Biochemist: How does a binder grip a β-sheet surface where greasy side chains and backbone hydrogen-bonding groups lie among charged residues? That is the problem posed by our target, a proteinase inhibitor I42 chagasin domain-containing protein from Streptosporangiales.

The target sequence is: MKYRTGIAALALASAGLVAGCGPESAVSDYGKVVAGGINRTSEVRVTPGQRFSLAVEENASVGDSWRMGALPDPKVASFISAEYESESSDPEVTGGGGVRYFVFNAKQRGTAVVTVTNCWRCGADRVPADQQSRNSSGDATFRITVE

The starting minibinder is: MKKKPYRIVVLMYNDDDEDQFIYVMLEFEDEKGRPKYATLELDDLTKEEKDEYKDILRDFLKKLAEKYGAEYKEEVID

Structural biologist: Every structure and every change in binding here is a prediction, not a measurement. Each mutant is made from, and compared with, the best design so far, which we call the template.

Biochemist: What happens with phenylalanine in place of the binder's Leu26 and threonine in place of Glu27?

Structural biologist: Computed binding goes down sharply. In the template's second strand, Leu26 has no steady target contact, and Glu27 only grazes target Arg67 and Met68. The mutant cannot be placed reliably on the target, and those sparse contacts do not explain why.

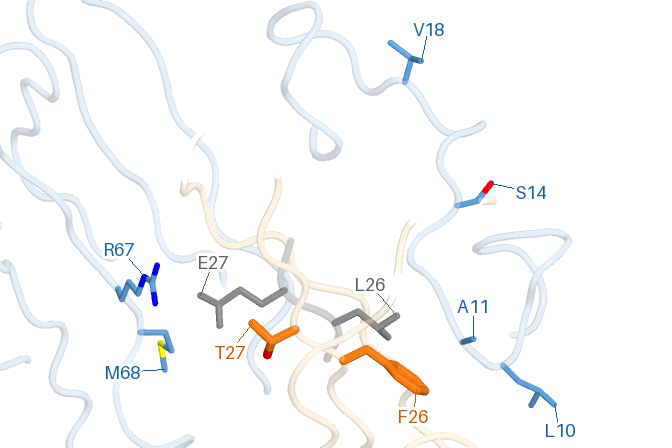
Phenylalanine in place of Leu26 and threonine in place of Glu27, with old side chains gray, new ones orange, and target residues, including Arg67 and Met68, blue. In every panel, a dashed line is a polar contact in that particular model; some don't hold up in repeat predictions, and the text doesn't count them.

Biochemist: And histidine in place of Tyr23?

Structural biologist: Predicted affinity decreases greatly. From the second strand, Tyr23 rests against target Pro74 and hydrogen-bonds to the backbone of target Phe79. Histidine gives no dependable complex, perhaps because its shorter side chain cannot do both jobs.

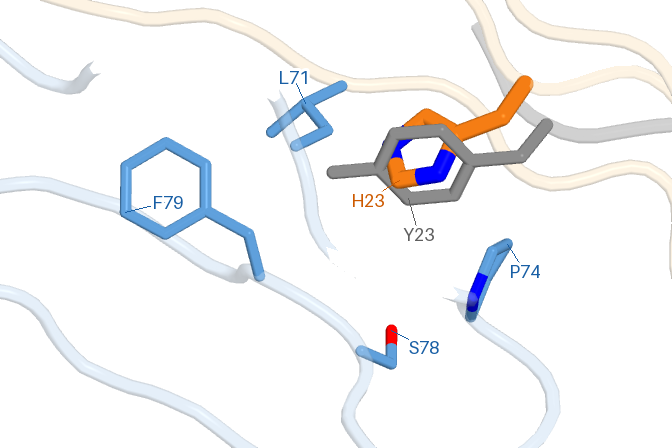
Histidine in place of Tyr23, near target Pro74 and Phe79.

Biochemist: What about leucine in place of Tyr23?

Structural biologist: Computed binding goes down. Leucine loses both tyrosine contacts and merely brushes target Leu71. The binder shifts, bringing its Ile22 against target Pro74, but its Tyr6, Val9 and Phe21 lose interactions with target Arg67, Leu71 and Pro74, respectively. The starting design remains the template.

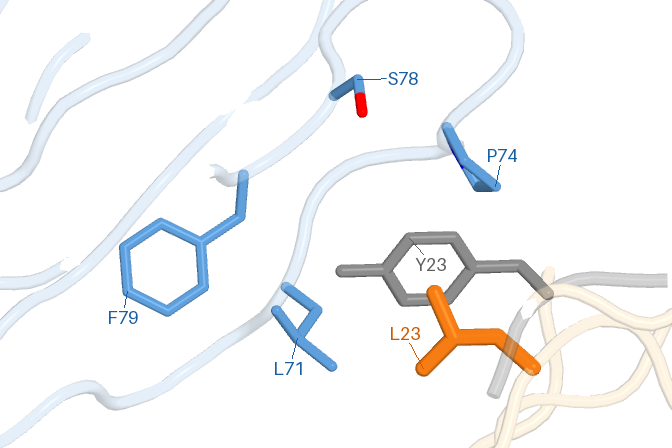
Leucine in place of Tyr23, near target Leu71, Pro74 and Phe79.

Biochemist: Suppose we have glutamine in place of Leu11 and leucine in place of Phe21.

Structural biologist: Predicted affinity increases, and this mutant becomes the template. On the first strand, Gln11 keeps leucine's packing against target Leu71 and Pro74 and adds a hydrogen bond to the backbone of target Pro72. Its methylenes can cover nonpolar surface while its amide reaches a polar partner. On the second strand, Leu21 retains the contact with target Pro74 but gives up Lys75. The binder also moves, adding contacts such as its Tyr23 against target Leu71, so neither substitution can take sole credit.

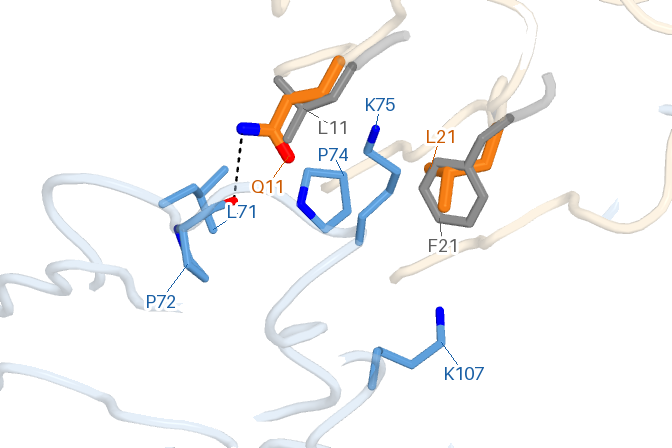
Glutamine in place of Leu11 and leucine in place of Phe21, beside target Leu71, Pro72, Pro74 and Lys75.

Biochemist: How about glutamine in place of Asp19, serine in place of Met25 and alanine in place of Asp43?

Structural biologist: There is a large decrease in predicted affinity. Met25, on the second strand, lies against target Met68, Leu71 and Phe79, whereas serine scarcely reaches Leu71. In the binder's loops, Gln19 packs more closely against target Lys75 and hydrogen-bonds to target Gln108, while Ala43 loses a faint contact with target Lys107. Uncovering the hydrophobic patch is a plausible cause, though the substitutions come together and the binder shifts.

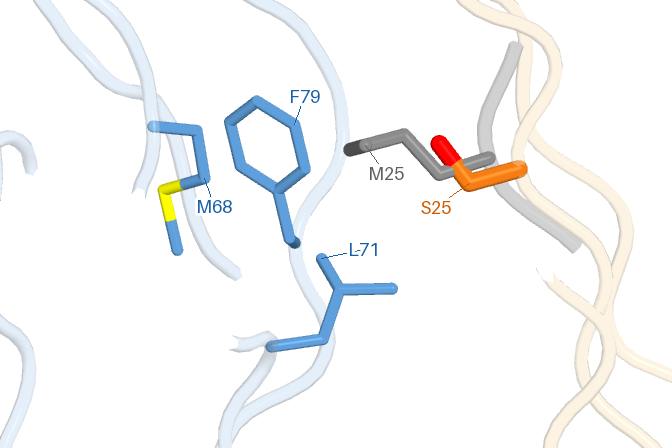
Serine in place of Met25, facing target Met68, Leu71 and Phe79.

Biochemist: What does leucine in place of Pro5 do?

Structural biologist: Computed binding stays about level, so the template keeps proline. Neither residue at this loop position holds a target contact. The binder resettles, with gains such as salt bridges from its Glu27 to target Arg67 and Arg126, and losses such as its Met25 leaving target Met68. These may cancel out.

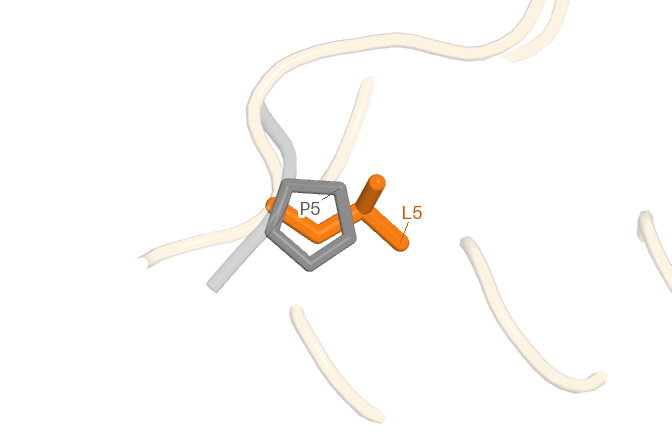
Leucine in place of Pro5, with no target residue near enough to draw.

Biochemist: And leucine in place of Tyr53, in the helix?

Structural biologist: Predicted affinity decreases. Tyr53 has no lasting target contact in this template, and leucine only skims target Ala8. The binder shifts and its Tyr23 loses target Leu71, so the effect may be indirect.

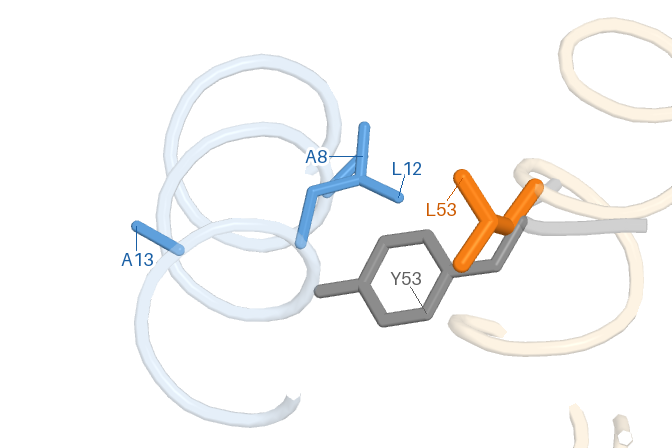
Leucine in place of Tyr53, near target Ala8, Leu12 and Ala13.

Biochemist: Take isoleucine in place of Leu21, phenylalanine in place of Leu26 and aspartate in place of Glu29.

Structural biologist: Computed binding goes down steeply, with no trustworthy bound arrangement. All three sit on the second strand, where Leu21 touches target Pro74 and Glu29 forms salt bridges with target Arg67 and Arg126. Aspartate may be too short for those bridges, and isoleucine branches differently from leucine. Phe26 also appears in an earlier poor mutant, but is isolated in neither.

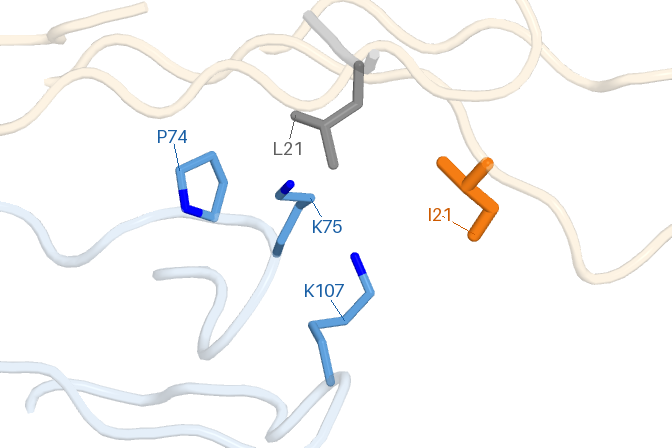
Isoleucine in place of Leu21, laid onto the template's pose beside target Pro74, Lys75 and Lys107.

Biochemist: What about phenylalanine in place of Tyr23?

Structural biologist: Predicted affinity decreases sharply. Tyr23 packs against target Leu71 and Pro74 and hydrogen-bonds to the backbone of target Phe79. Phenylalanine lacks only the hydroxyl, yet yields no reliable complex, which suggests that this bond helps fix the binder's position. That fits histidine and leucine too, though it leaves leucine's milder loss unexplained.

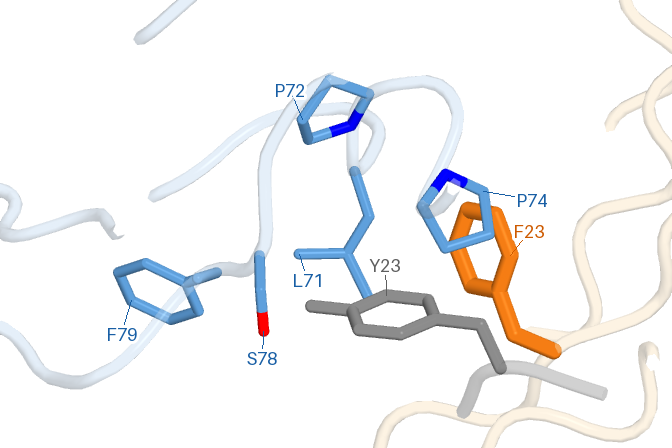
Phenylalanine in place of Tyr23, near target Leu71, Pro74 and Phe79.

Biochemist: And alanine in place of Pro35?

Structural biologist: Computed binding goes up, and Ala35 joins the template. This third-strand residue still touches target Arg67, and its backbone now hydrogen-bonds to target Arg100. Removing proline's ring probably lets the strand settle differently. As the binder shifts, its Arg34 escapes a like-charge encounter with target Arg100 and pairs with target Glu58, while its Lys36 pairs with target Glu83.

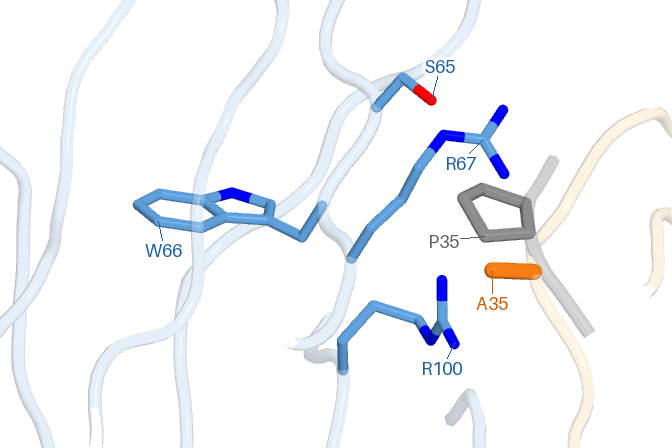
Alanine in place of Pro35, beside target Trp66, Arg67 and Arg100.

Biochemist: Then what does aspartate in place of Ala35 do?

Structural biologist: It brings a large decrease in predicted affinity. Alanine's contacts with target Arg67 and Arg100 give way to an uncertain placement. An acid might seem suited to two arginines, but there may be too little room or water for a carboxylate here, and aspartate is a poor strand former.

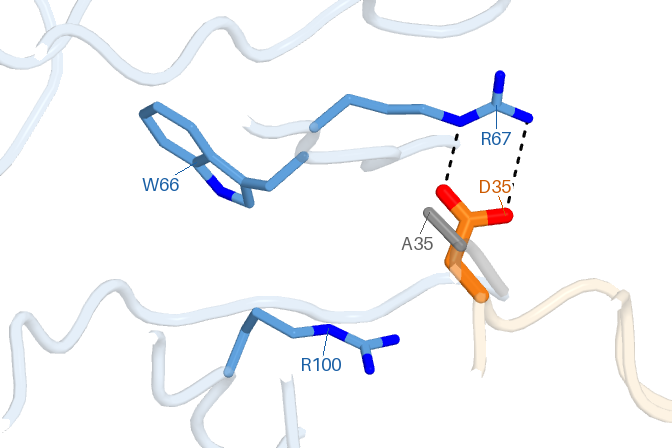
Aspartate in place of Ala35, beside target Trp66, Arg67 and Arg100.

Biochemist: How does proline in place of Phe28 fare?

Structural biologist: Computed binding goes far down, and no convincing complex emerges. Phe28 has no steady target contact, so the cause may lie in the binder's fold. Proline removes both an aromatic side chain and a backbone hydrogen-bond donor from the second strand.

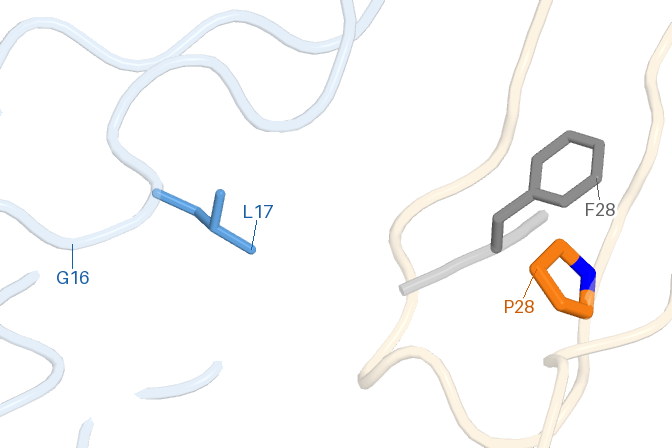
Proline in place of Phe28, near target Gly16 and Leu17.

Biochemist: Consider tryptophan in place of Gln11, glutamine in place of Tyr23 and lysine in place of Ala35.

Structural biologist: Predicted affinity decreases greatly, and the mutant's position is unresolved. In the template, Gln11 and Tyr23 hydrogen-bond to the target backbone at Pro72 and Phe79, and Ala35 sits by target Arg67 and Arg100. Losing tyrosine could be enough, judging from the single substitutions, but tryptophan's bulk and lysine's positive charge may also contribute.

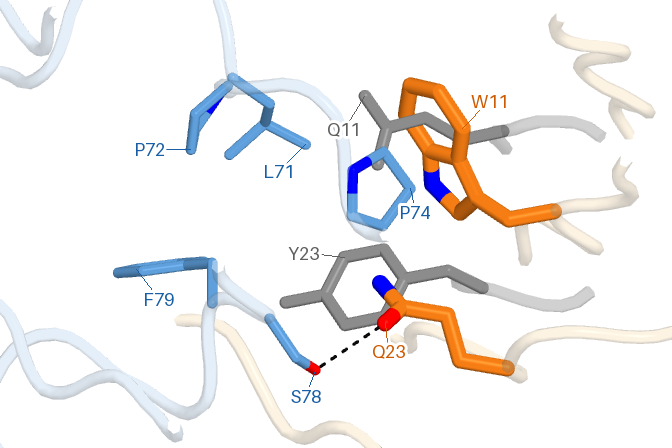
Glutamine in place of Tyr23 and tryptophan in place of Gln11, near target Leu71, Pro72, Pro74 and Phe79.

Biochemist: What of arginine in place of Tyr6, leucine in place of Tyr37 and glutamine in place of Ala38?

Structural biologist: Computed binding goes down heavily, leaving no clear binding mode. Tyr6, on the first strand, contacts target Arg67 and Arg126, which could repel another arginine. Tyr37, on the third, covers target Met68, Phe79 and Ala82 and hydrogen-bonds to the Met68 backbone, something a leucine side chain cannot do. Binder Ala38 has no regular target partner. The loss cannot be assigned to any one substitution.

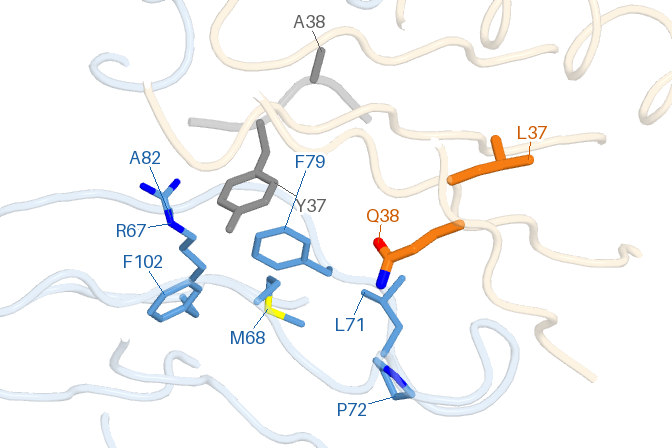
Leucine in place of Tyr37 and glutamine in place of Ala38, laid onto the template's pose near target Met68, Phe79 and Ala82.

Biochemist: And valine in place of Tyr13?

Structural biologist: Predicted affinity is essentially unchanged, and the template stays as it is. Tyr13, on the first strand, lies along target Asp73, Pro74 and Lys75, hydrogen-bonding to Asp73 and the Lys75 backbone. Valine keeps only the packing against Pro74 and Lys75. Those bonds seem dispensable, or the accompanying shift of the binder makes up for them.

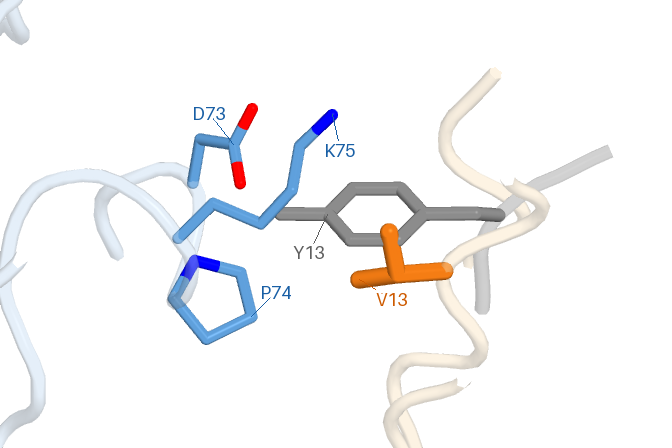
Valine in place of Tyr13, beside target Asp73, Pro74 and Lys75.

Biochemist: What if valine in place of Tyr13 comes with asparagine in place of Gln20 and tyrosine in place of Lys50?

Structural biologist: Computed binding goes up, and all three enter the template. Val13 again touches target Pro74 and Lys75, while loop position 20 and helix position 50 have no steady target contact before or after. Elsewhere, binder Tyr23 gains packing against target Phe79, and binder Asp43 forms a salt bridge with target Lys107. The binder's Lys36 and Ile77 lose target Glu83 and Pro74, respectively. Since valine alone is neutral, one or both companions probably help indirectly, though the contacts do not show how.

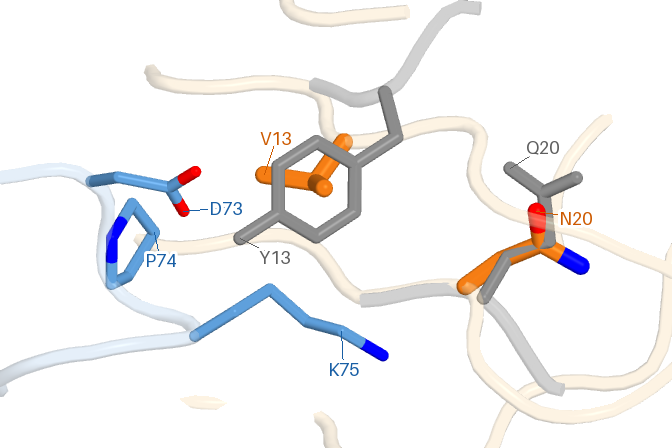
Valine in place of Tyr13 and asparagine in place of Gln20, with target Asp73, Pro74 and Lys75.

Biochemist: Which design is best overall?

Structural biologist: That mutant, which carries Gln11, Val13, Asn20, Leu21, Ala35 and Tyr50. Its predicted affinity is far above that of the starting design, and its interface is modelled with confidence.

Its sequence is: MKKKPYRIVVQMVNDDDEDNLIYVMLEFEDEKGRAKYATLELDDLTKEEYDEYKDILRDFLKKLAEKYGAEYKEEVID

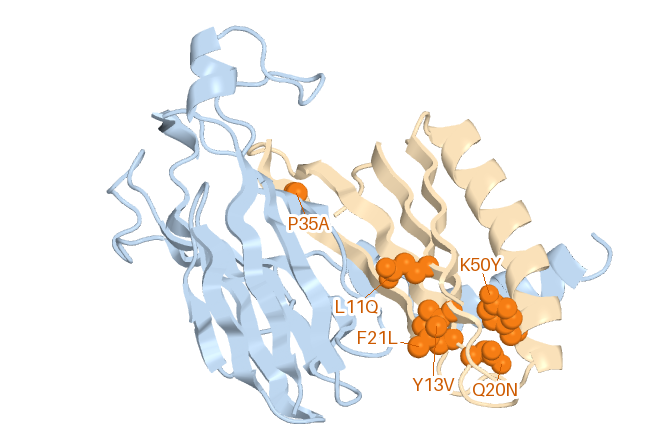
The whole final complex, with the target pale blue, the binder pale orange and side chains that differ from the start as orange spheres.

Biochemist: So what does this target want from a binder?

Structural biologist: The predictions favor a sheet that covers target Met68, Leu71, Pro74 and Phe79 while hydrogen-bonding to the nearby backbone. The clearest preference is tyrosine at binder position 23, hydroxyl included. Evidence from combined substitutions also supports glutamine at 11, leucine at 21, a long hydrophobic side chain at 25 and tyrosine at 37. Small, uncharged alanine is favored at 35, and valine is enough at 13.

Around that center, the modelled charges are complementary: binder Glu29 meets target Arg67 and Arg126, binder Arg34 meets target Glu58, binder Asp15 meets target Lys75, and binder Glu41 and Asp43 meet target Lys107. The predictions argue against replacing the binder's Tyr23, putting aspartate at 35 or having proline at strand positions 28 and 35, and, less directly, against shortening the side chains at 25, 29 and 37.